Interviewer: The target is the transcription regulator PadR N-terminal domain-containing protein from Brevibacterium aurantiacum: MAPRRPNEDEEWLDARIESWVETYKKSMLTPAILALIAEHQPAGIATITDALTQRTGWQITERGLYRNVKRLQDSGFIANTDVNAPRTGAKRKELSLTKIGKEFLAGITDNFIELPDK

The starting nanobody, numbered sequentially along its chain, is: QVQLQESGGGLVQAGGSLRLSCAASGSISNIHSEGWYRQAPGKQRELVAHSIFGLLIKYADSVKGRFTISRDNAKNTVYLQMNSLKPEDTAVYYCNAADPRGFLRGLGYWGQGTQVTVSS

A model of the two together, with the target as the first chain:
């Protein structure tokens, strides 16, 4: 028996919603990364990568996260400090938000749309 | 079918504290967003607290510093800790929650509400 016309409309709508959700996830990387740095700072990239996956379920590689972090550093929102690892003495970079980074995150968060009542 | 159930409301004296809980049942397994809203008689429902991923949190100005939204993913439960309660906090409190897909289709699911009454 052939599918009903309403079922085909539902499949079309589902595809449109899924496409929009993927765009939303991509746009949300900036505020999510900044918020995780604010929560964990001072923190290395591996820590932030793991926290992003645990908190959102999104899959991102450390390389992908690094590219986003570097862009945000270049914009002045994230600062690096070099610290020595206690066991090895090797230097590693720890991330923190700058003052402007904190303001940027707050501005983004303040502009999220509220869930409708109905 | 997903259901949300609020609990923890009741009568409390001004200055007191309550903790509201919102338990999700059914197919919601990973909460993307959650919120608490309240509605006093004759007034529009208003935002109290909203959270995305438990990270991106917005509070109504009237509750900042007094209320805290949080979640326990293992229990699939959202909380609202309400401290320093005032008579103007009296309302029916509703929770709203969604997984990533449900967030956009119906903008999540709503509970039935729990009454909070703050006496002076």
């Amino acid at each position: 028996m052939a599918p009903r016309r309403p079922n085909e409309d539902e499949e079309w709508l589902d595809a449109r919603i899924e496409s929009w959700v993927e765009t939303y996830k991509k746009s949300m990387l900036t505020p999510a990364i900044l918020a995780l740095i604010a929560e964990h700072q001072p923190a290395g990239i591996a820590t932030i990568t793991d926290a992003l996956t645990q908190r959102t379920g999104w899959q991102i590689t450390e390389r992908g996260l690094y590219r986003n972090v570097k862009r945000l550093q270049d914009s002045g929102f994230i600062a690096n400090t070099d610290v020595n690892a206690p066991r090895t003495g090797a230097k590693r970079k720890e991330l923190s938000l700058t003052k402007i980074g904190k303001e940027f995150l707050a501005g983004i968060t303040d502009n999220f749309i509220e869930l409708p009542d109905k | 079918q997903v259901q949300l159930q609020e609990s923890g409301g009741g009568l409390v004296q001004a200055g007191g504290s309550l903790r509201l809980s919102c338990a999700a049942s059914g197919s919601i397994s990973n909460i993307h967003s959650e919120g608490w809203y309240r509605q006093a008689p004759g007034k529009q429902r208003e935002l109290v607290a909203h959270s995305i991923f438990g990270l991106l949190i917005k509070y109504a100005d009237s509750v900042k510093g007094r209320f805290t939204i949080s979640r326990d993913n293992a229990k699939n439960t959202v909380y609202l800790q309400m401290n320093s309660l005032k008579p103007e906090d009296t309302a029916v409190y509703y929770c709203n929650a969604a997984d990533p897909r449900g967030f956009l289709r119906g903008l999540g699911y709503w509970g039935q509400g729990t009454q909070v009454t703050v006496s002076s």

Designer: Every structure and outcome here is a computed prediction, not a laboratory measurement.

Interviewer: What does the first round, F53L/F103Y/R105F, do?

Designer: F53 in CDR2 rests on target T56 and W58. In CDR3, F103 touches target L115, while R105 pairs with target D14 and touches I17. The variant is predicted to bind better and becomes the reference. L53 keeps the same partners, and F105 retains I17 without the salt bridge. Y103 adds target Y24 and a hydrogen bond to I113's backbone, a plausible gain, though the edits share the credit.

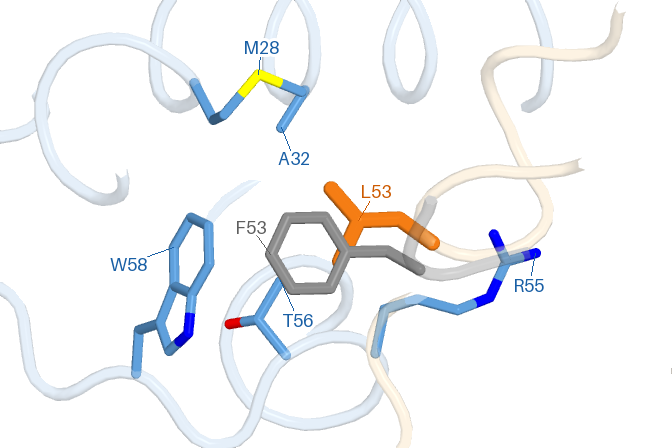
F53L near target T56 and W58, with the old side chain gray, the new one orange and target residues blue. The close-ups each come from a single predicted structure, whose polar contacts are dashed; the text follows the consensus of the predictions, so the two can differ.

Interviewer: And P100L/L104P/F105R, all in CDR3?

Designer: P100 touches target K25, L104 lies on V21 and Y24, and F105 on I17. These edits are predicted to weaken binding. L100 meets target Y24, but P104 and R105 find no stable partner, and binder R101 loses its salt bridge to E18. The loop probably loses its nonpolar grip on this helix.

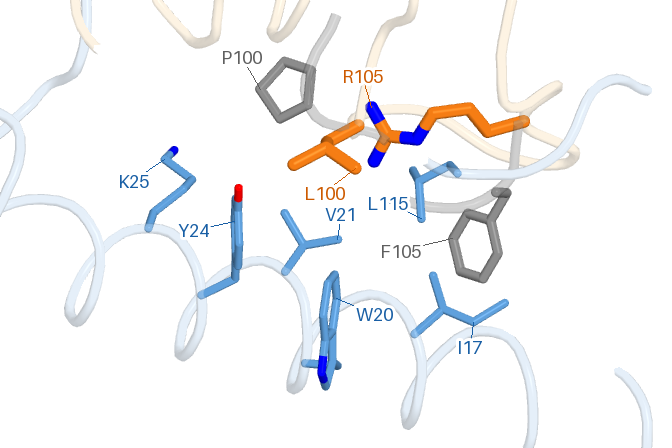
P100L and F105R with target I17, V21, Y24 and K25.

Interviewer: What about S33T/L56F/G106K?

Designer: S33 in CDR1 and G106 in CDR3 lack steady contacts; L56 in CDR2 sits against target P31, T109 and F112. The combination is expected to enhance affinity greatly and becomes the reference. T33 reaches target L115, F56 adds A35, and K106 grazes I113 and E114. Framework Y37 now meets target P116 and D117, hydrogen-bonding to P116's backbone. Better filling and a secured target tail may both contribute.

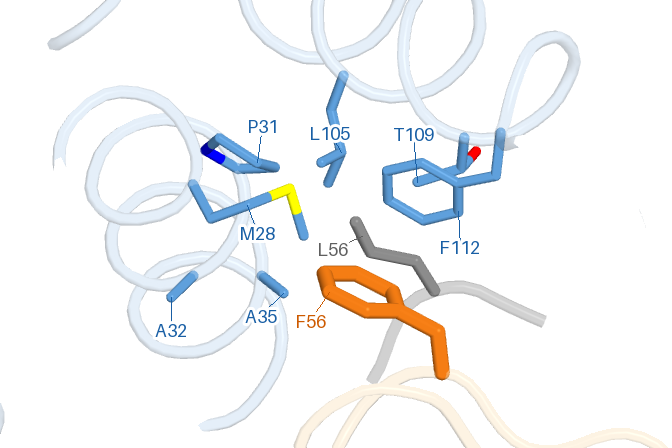
L56F among target P31, A35, T109 and F112.

Interviewer: How does F56L/Y103L/L104A fare?

Designer: F56 occupies that patch, Y103 holds target Y24, I113 and L115, and L104 covers W20, V21 and Y24. This variant is predicted to bind far worse. No reliable pose emerges, perhaps because smaller side chains leave several nonpolar patches underfilled.

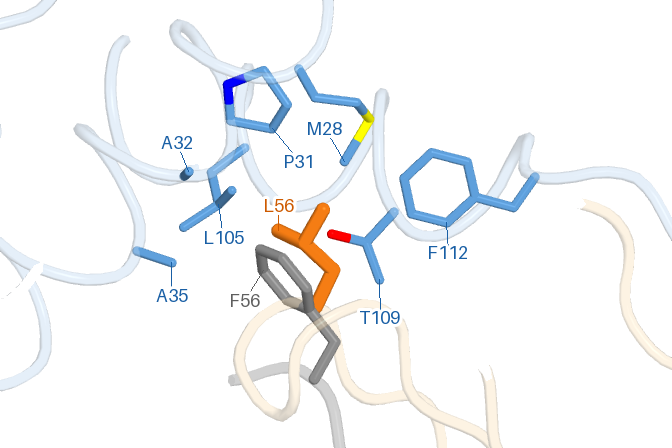
F56L with target P31, A35, T109 and F112.

Interviewer: What happens with P100I alone?

Designer: P100 lies against target Y24 and K25. The edit is predicted to diminish binding sharply. Isoleucine adds target V21 and W58, yet binder T33 loses L115 and Y37 loses P116. Proline's rigid ring may shape CDR3 so that both target helix and tail stay engaged.

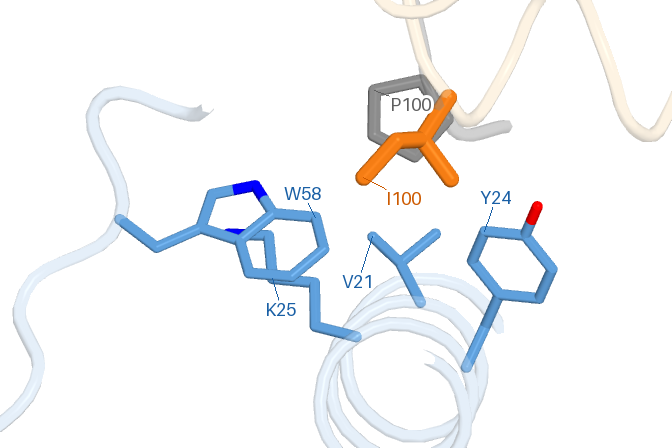
P100I beside target V21, Y24, K25 and W58.

Interviewer: And N96D, at the base of CDR3?

Designer: N96 only brushes target P116. The variant underperforms badly in silico. D96 has no lasting contact, T33 loses target L115, and Y37 loses its hydrogen bond and its contact with D117. A negative charge may be unwelcome near this acidic tail.

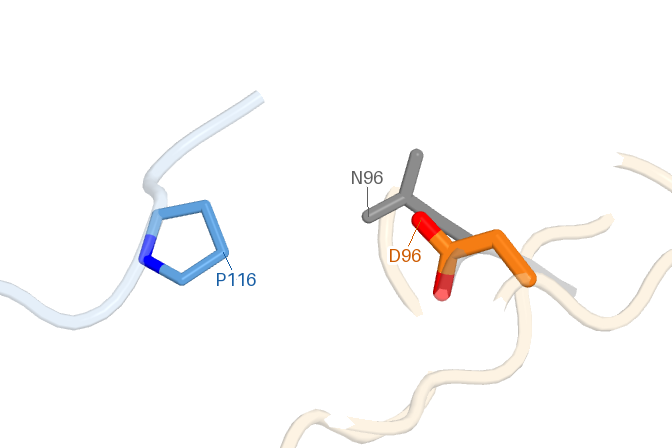
N96D near target P116.

Interviewer: What does L104F do?

Designer: L104 nestles against target W20, V21 and Y24. The swap is expected to reduce affinity greatly. There is no dependable pose to inspect, but the ring may be too bulky here.

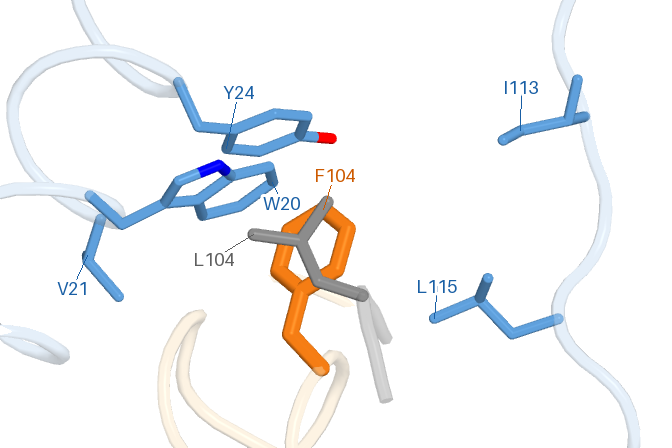
L104F with target W20, V21 and Y24.

Interviewer: And L55I, in CDR2?

Designer: Binder L55 touches target A32, L36, R55 and T56. The edit is predicted to strengthen binding and joins the reference. I55 keeps those partners except T56, and neighboring F56 gains target A32. Branching nearer the backbone may seat the loop better, though the contacts explain little.

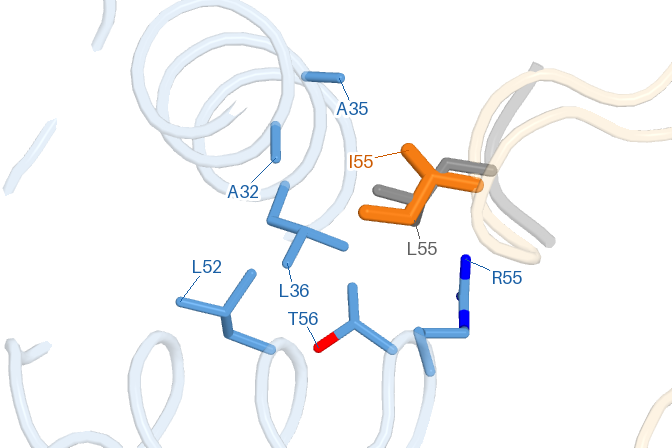
L55I among target A32, L36, R55 and T56.

Interviewer: What comes of T33V/H50Y/I55A?

Designer: T33 and CDR2's H50 both touch target L115, while I55 meets A32, L36 and R55. The set is predicted to bind much worse, with no trustworthy pose. Alanine may leave a gap and tyrosine may crowd the tail, but their effects cannot be separated.

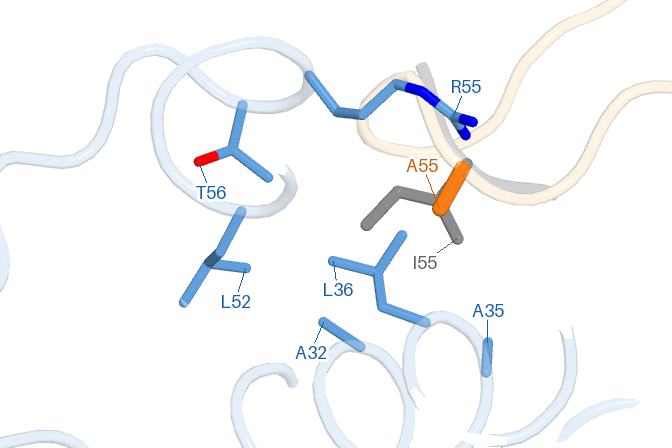
I55A, laid onto the earlier design's pose, with target A32, L36 and R55.

Interviewer: How about L53I/P100D/L104I?

Designer: L53 contacts target M28, T56 and W58; P100 contacts Y24 and K25; L104 contacts W20, V21 and Y24. This design underperforms in silico. Both isoleucines keep their partners, but D100 loses target Y24, R101 loses V21 and F105 loses W20. Removing proline may again unsettle CDR3.

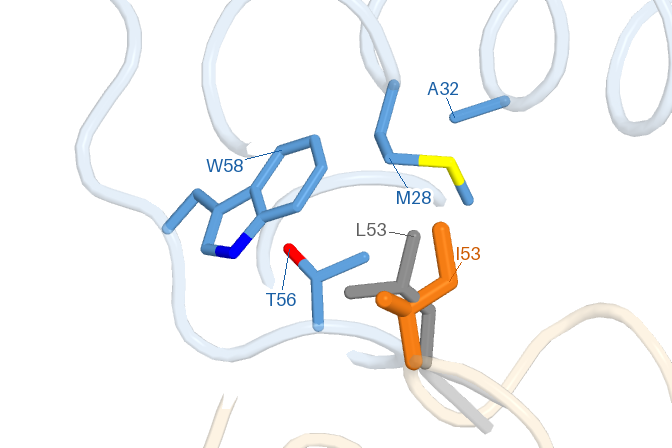
L53I with target M28, T56 and W58.

Interviewer: And S51R/I55F/Y103N?

Designer: S51 in CDR2 skims target L115, I55 sits by A32, L36 and R55, and Y103 links Y24 to the tail. Together the edits are predicted to weaken binding severely. The placement is uncertain, so crowding in CDR2 and loss of the tyrosine ring are only possible causes.

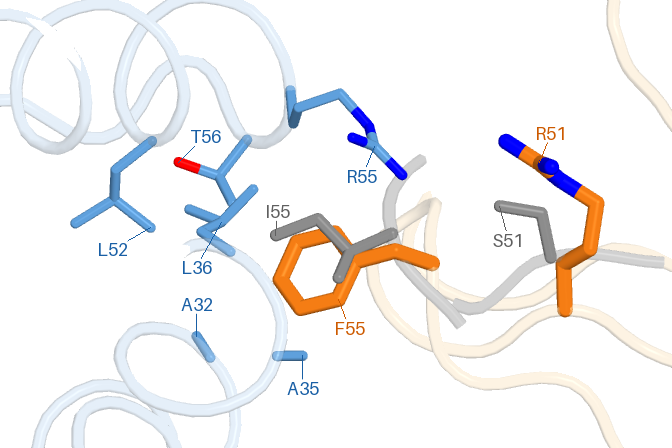
I55F and S51R with target A32, L36, R55 and T56.

Interviewer: What about I52A/G54K/R101M?

Designer: In CDR2, I52 touches target F112 and L115, and G54's backbone hydrogen-bonds to target R55. R101 pairs with target E18 and touches V21. The changes are expected to reduce affinity sharply, and no convincing pose forms. Alanine offers less surface, lysine may strain the turn, and methionine cannot make a salt bridge.

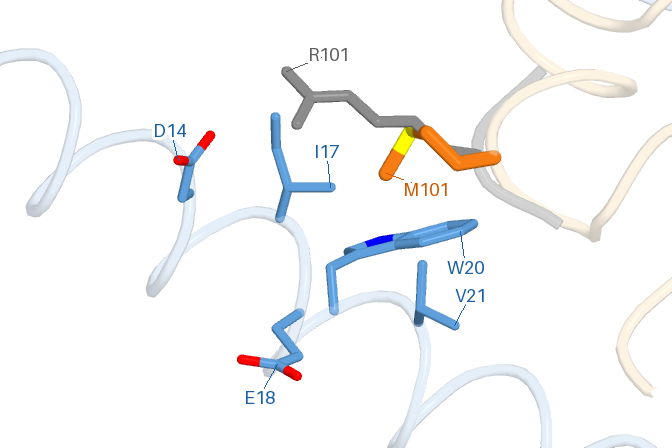
R101M near target E18 and V21.

Interviewer: And L53M/G54V/Y103R?

Designer: L53 rests on target M28, T56 and W58, G54 bonds to R55, and Y103 holds Y24, I113 and L115. The variant is predicted to bind far worse, again without a settled pose. The turn may need glycine's flexibility, but losing tyrosine could also account for it.

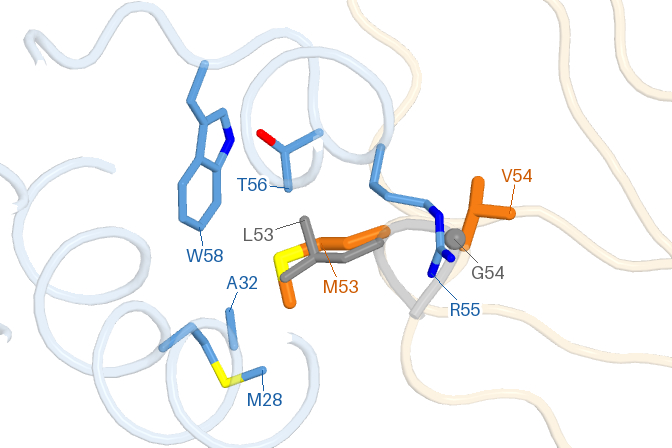
L53M and G54V with target M28, R55, T56 and W58.

Interviewer: What does N30Q/H50I/P100D give?

Designer: N30 in CDR1 grazes target K25, H50 touches L115, and P100 touches Y24 and K25. The edits are predicted to diminish binding greatly. Q30 gains a hydrogen bond to target G57's backbone and I50 keeps L115, but D100 retains only K25. Binder Y37 loses its bond to P116 and its contacts with D117 and K118, which seems to outweigh the gain.

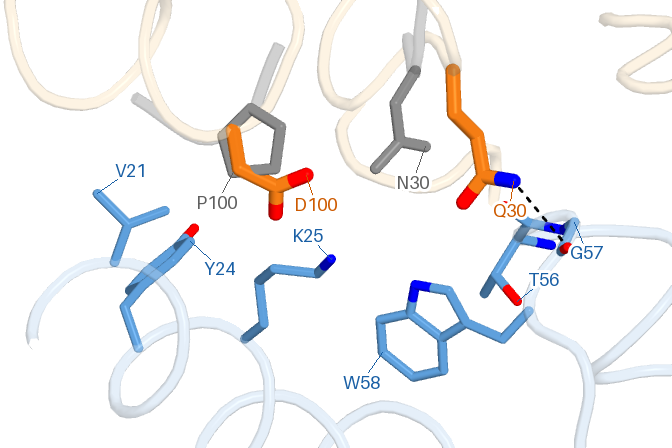
P100D and N30Q with target Y24, K25 and G57.

Interviewer: And L53I/Y103L/L104Q?

Designer: L53 meets target M28, T56 and W58, Y103 spans Y24 and the tail, and L104 covers W20, V21 and Y24. The design underperforms by a wide margin in silico. I53 keeps its partners, but L103 touches only target W20 and Q104 disengages. Binder K58 gains a salt bridge to target E114, apparently too little to offset the lost CDR3 packing.

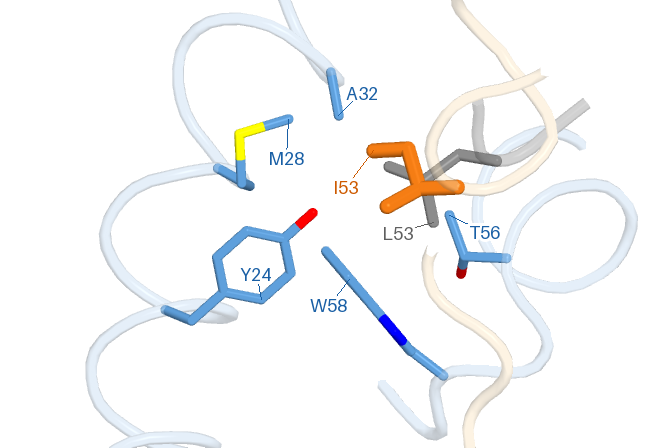
L53I with target Y24, M28, T56 and W58.

Interviewer: How does N30Y/I52F/Y103L compare?

Designer: N30 brushes target K25, I52 touches F112 and L115, and Y103 bonds to I113's backbone. This set is predicted to bind much worse. The pose shifts: Y30 makes no steady contact, F52 trades target L115 for Y24 and M28, and L103 keeps only Y24. Binder H32 and Y37 lose their hydrogen bonds, suggesting that the fit is disturbed broadly.

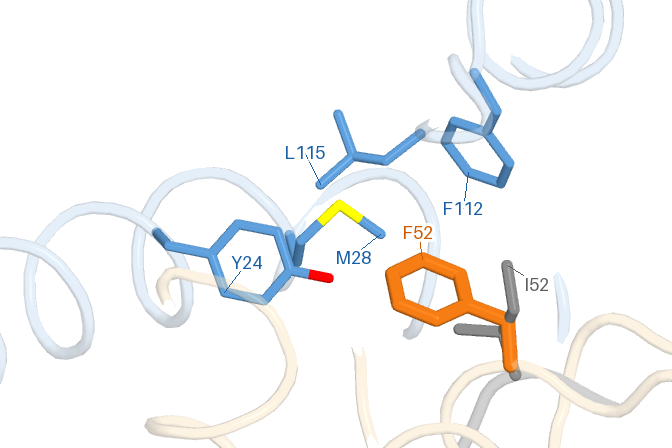
I52F with target Y24, M28, F112 and L115.

Interviewer: And Y103S by itself?

Designer: Y103 lies against target Y24, I113 and L115 and makes that backbone bond. The edit is expected to reduce affinity greatly. Serine finds no stable partner, T33 loses target L115, and Y37 loses P116. A hydroxyl alone seems insufficient without the ring's reach and surface.

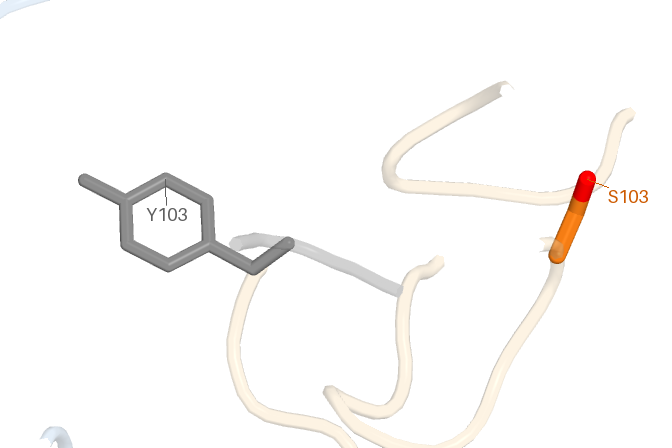
Y103S, with the old binder laid onto the new pose and no target residue close enough to draw.

Interviewer: Which design is best overall?

Designer: The one carrying S33T/F53L/L55I/L56F/F103Y/R105F/G106K. It is predicted to bind far better than the start, with a confidently modelled interface: QVQLQESGGGLVQAGGSLRLSCAASGSISNIHTEGWYRQAPGKQRELVAHSILGIFIKYADSVKGRFTISRDNAKNTVYLQMNSLKPEDTAVYYCNAADPRGYLFKLGYWGQGTQVTVSS

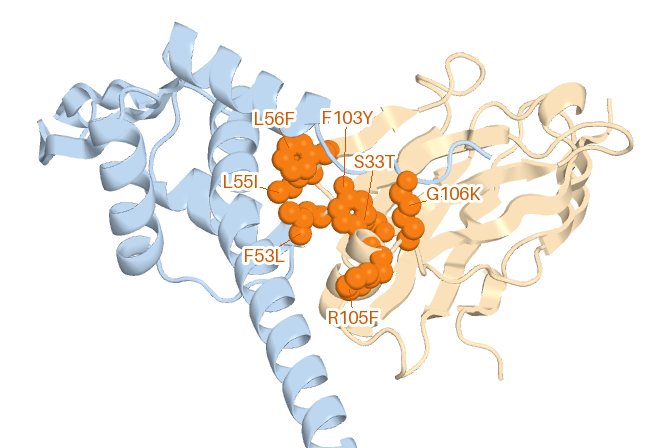
The final complex, with the target pale blue, the binder pale orange and side chains that differ from the start as orange spheres.

Interviewer: So what does this target want?

Designer: The predictions favor well-fitted nonpolar side chains. In CDR2, that means I52 against target F112 and L115, L53 against M28 and W58, I55 against A32 and L36, and an aromatic F56 by P31 and F112, with glycine at 54. In CDR3, they favor a rigid P100, a positive R101 for target E18, and L104 and F105 along the I17 to Y24 helix face. Binder Y103 bridges target Y24 and the tail, which T33, H50 and Y37 also hold.

Single edits give the clearest warnings: avoid isoleucine at binder position 100, aspartate at 96, serine at 103 and phenylalanine at 104. Preferences drawn from combined edits are less certain. In these predictions, new contacts repeatedly fail to compensate for a looser hold on target L115 and P116.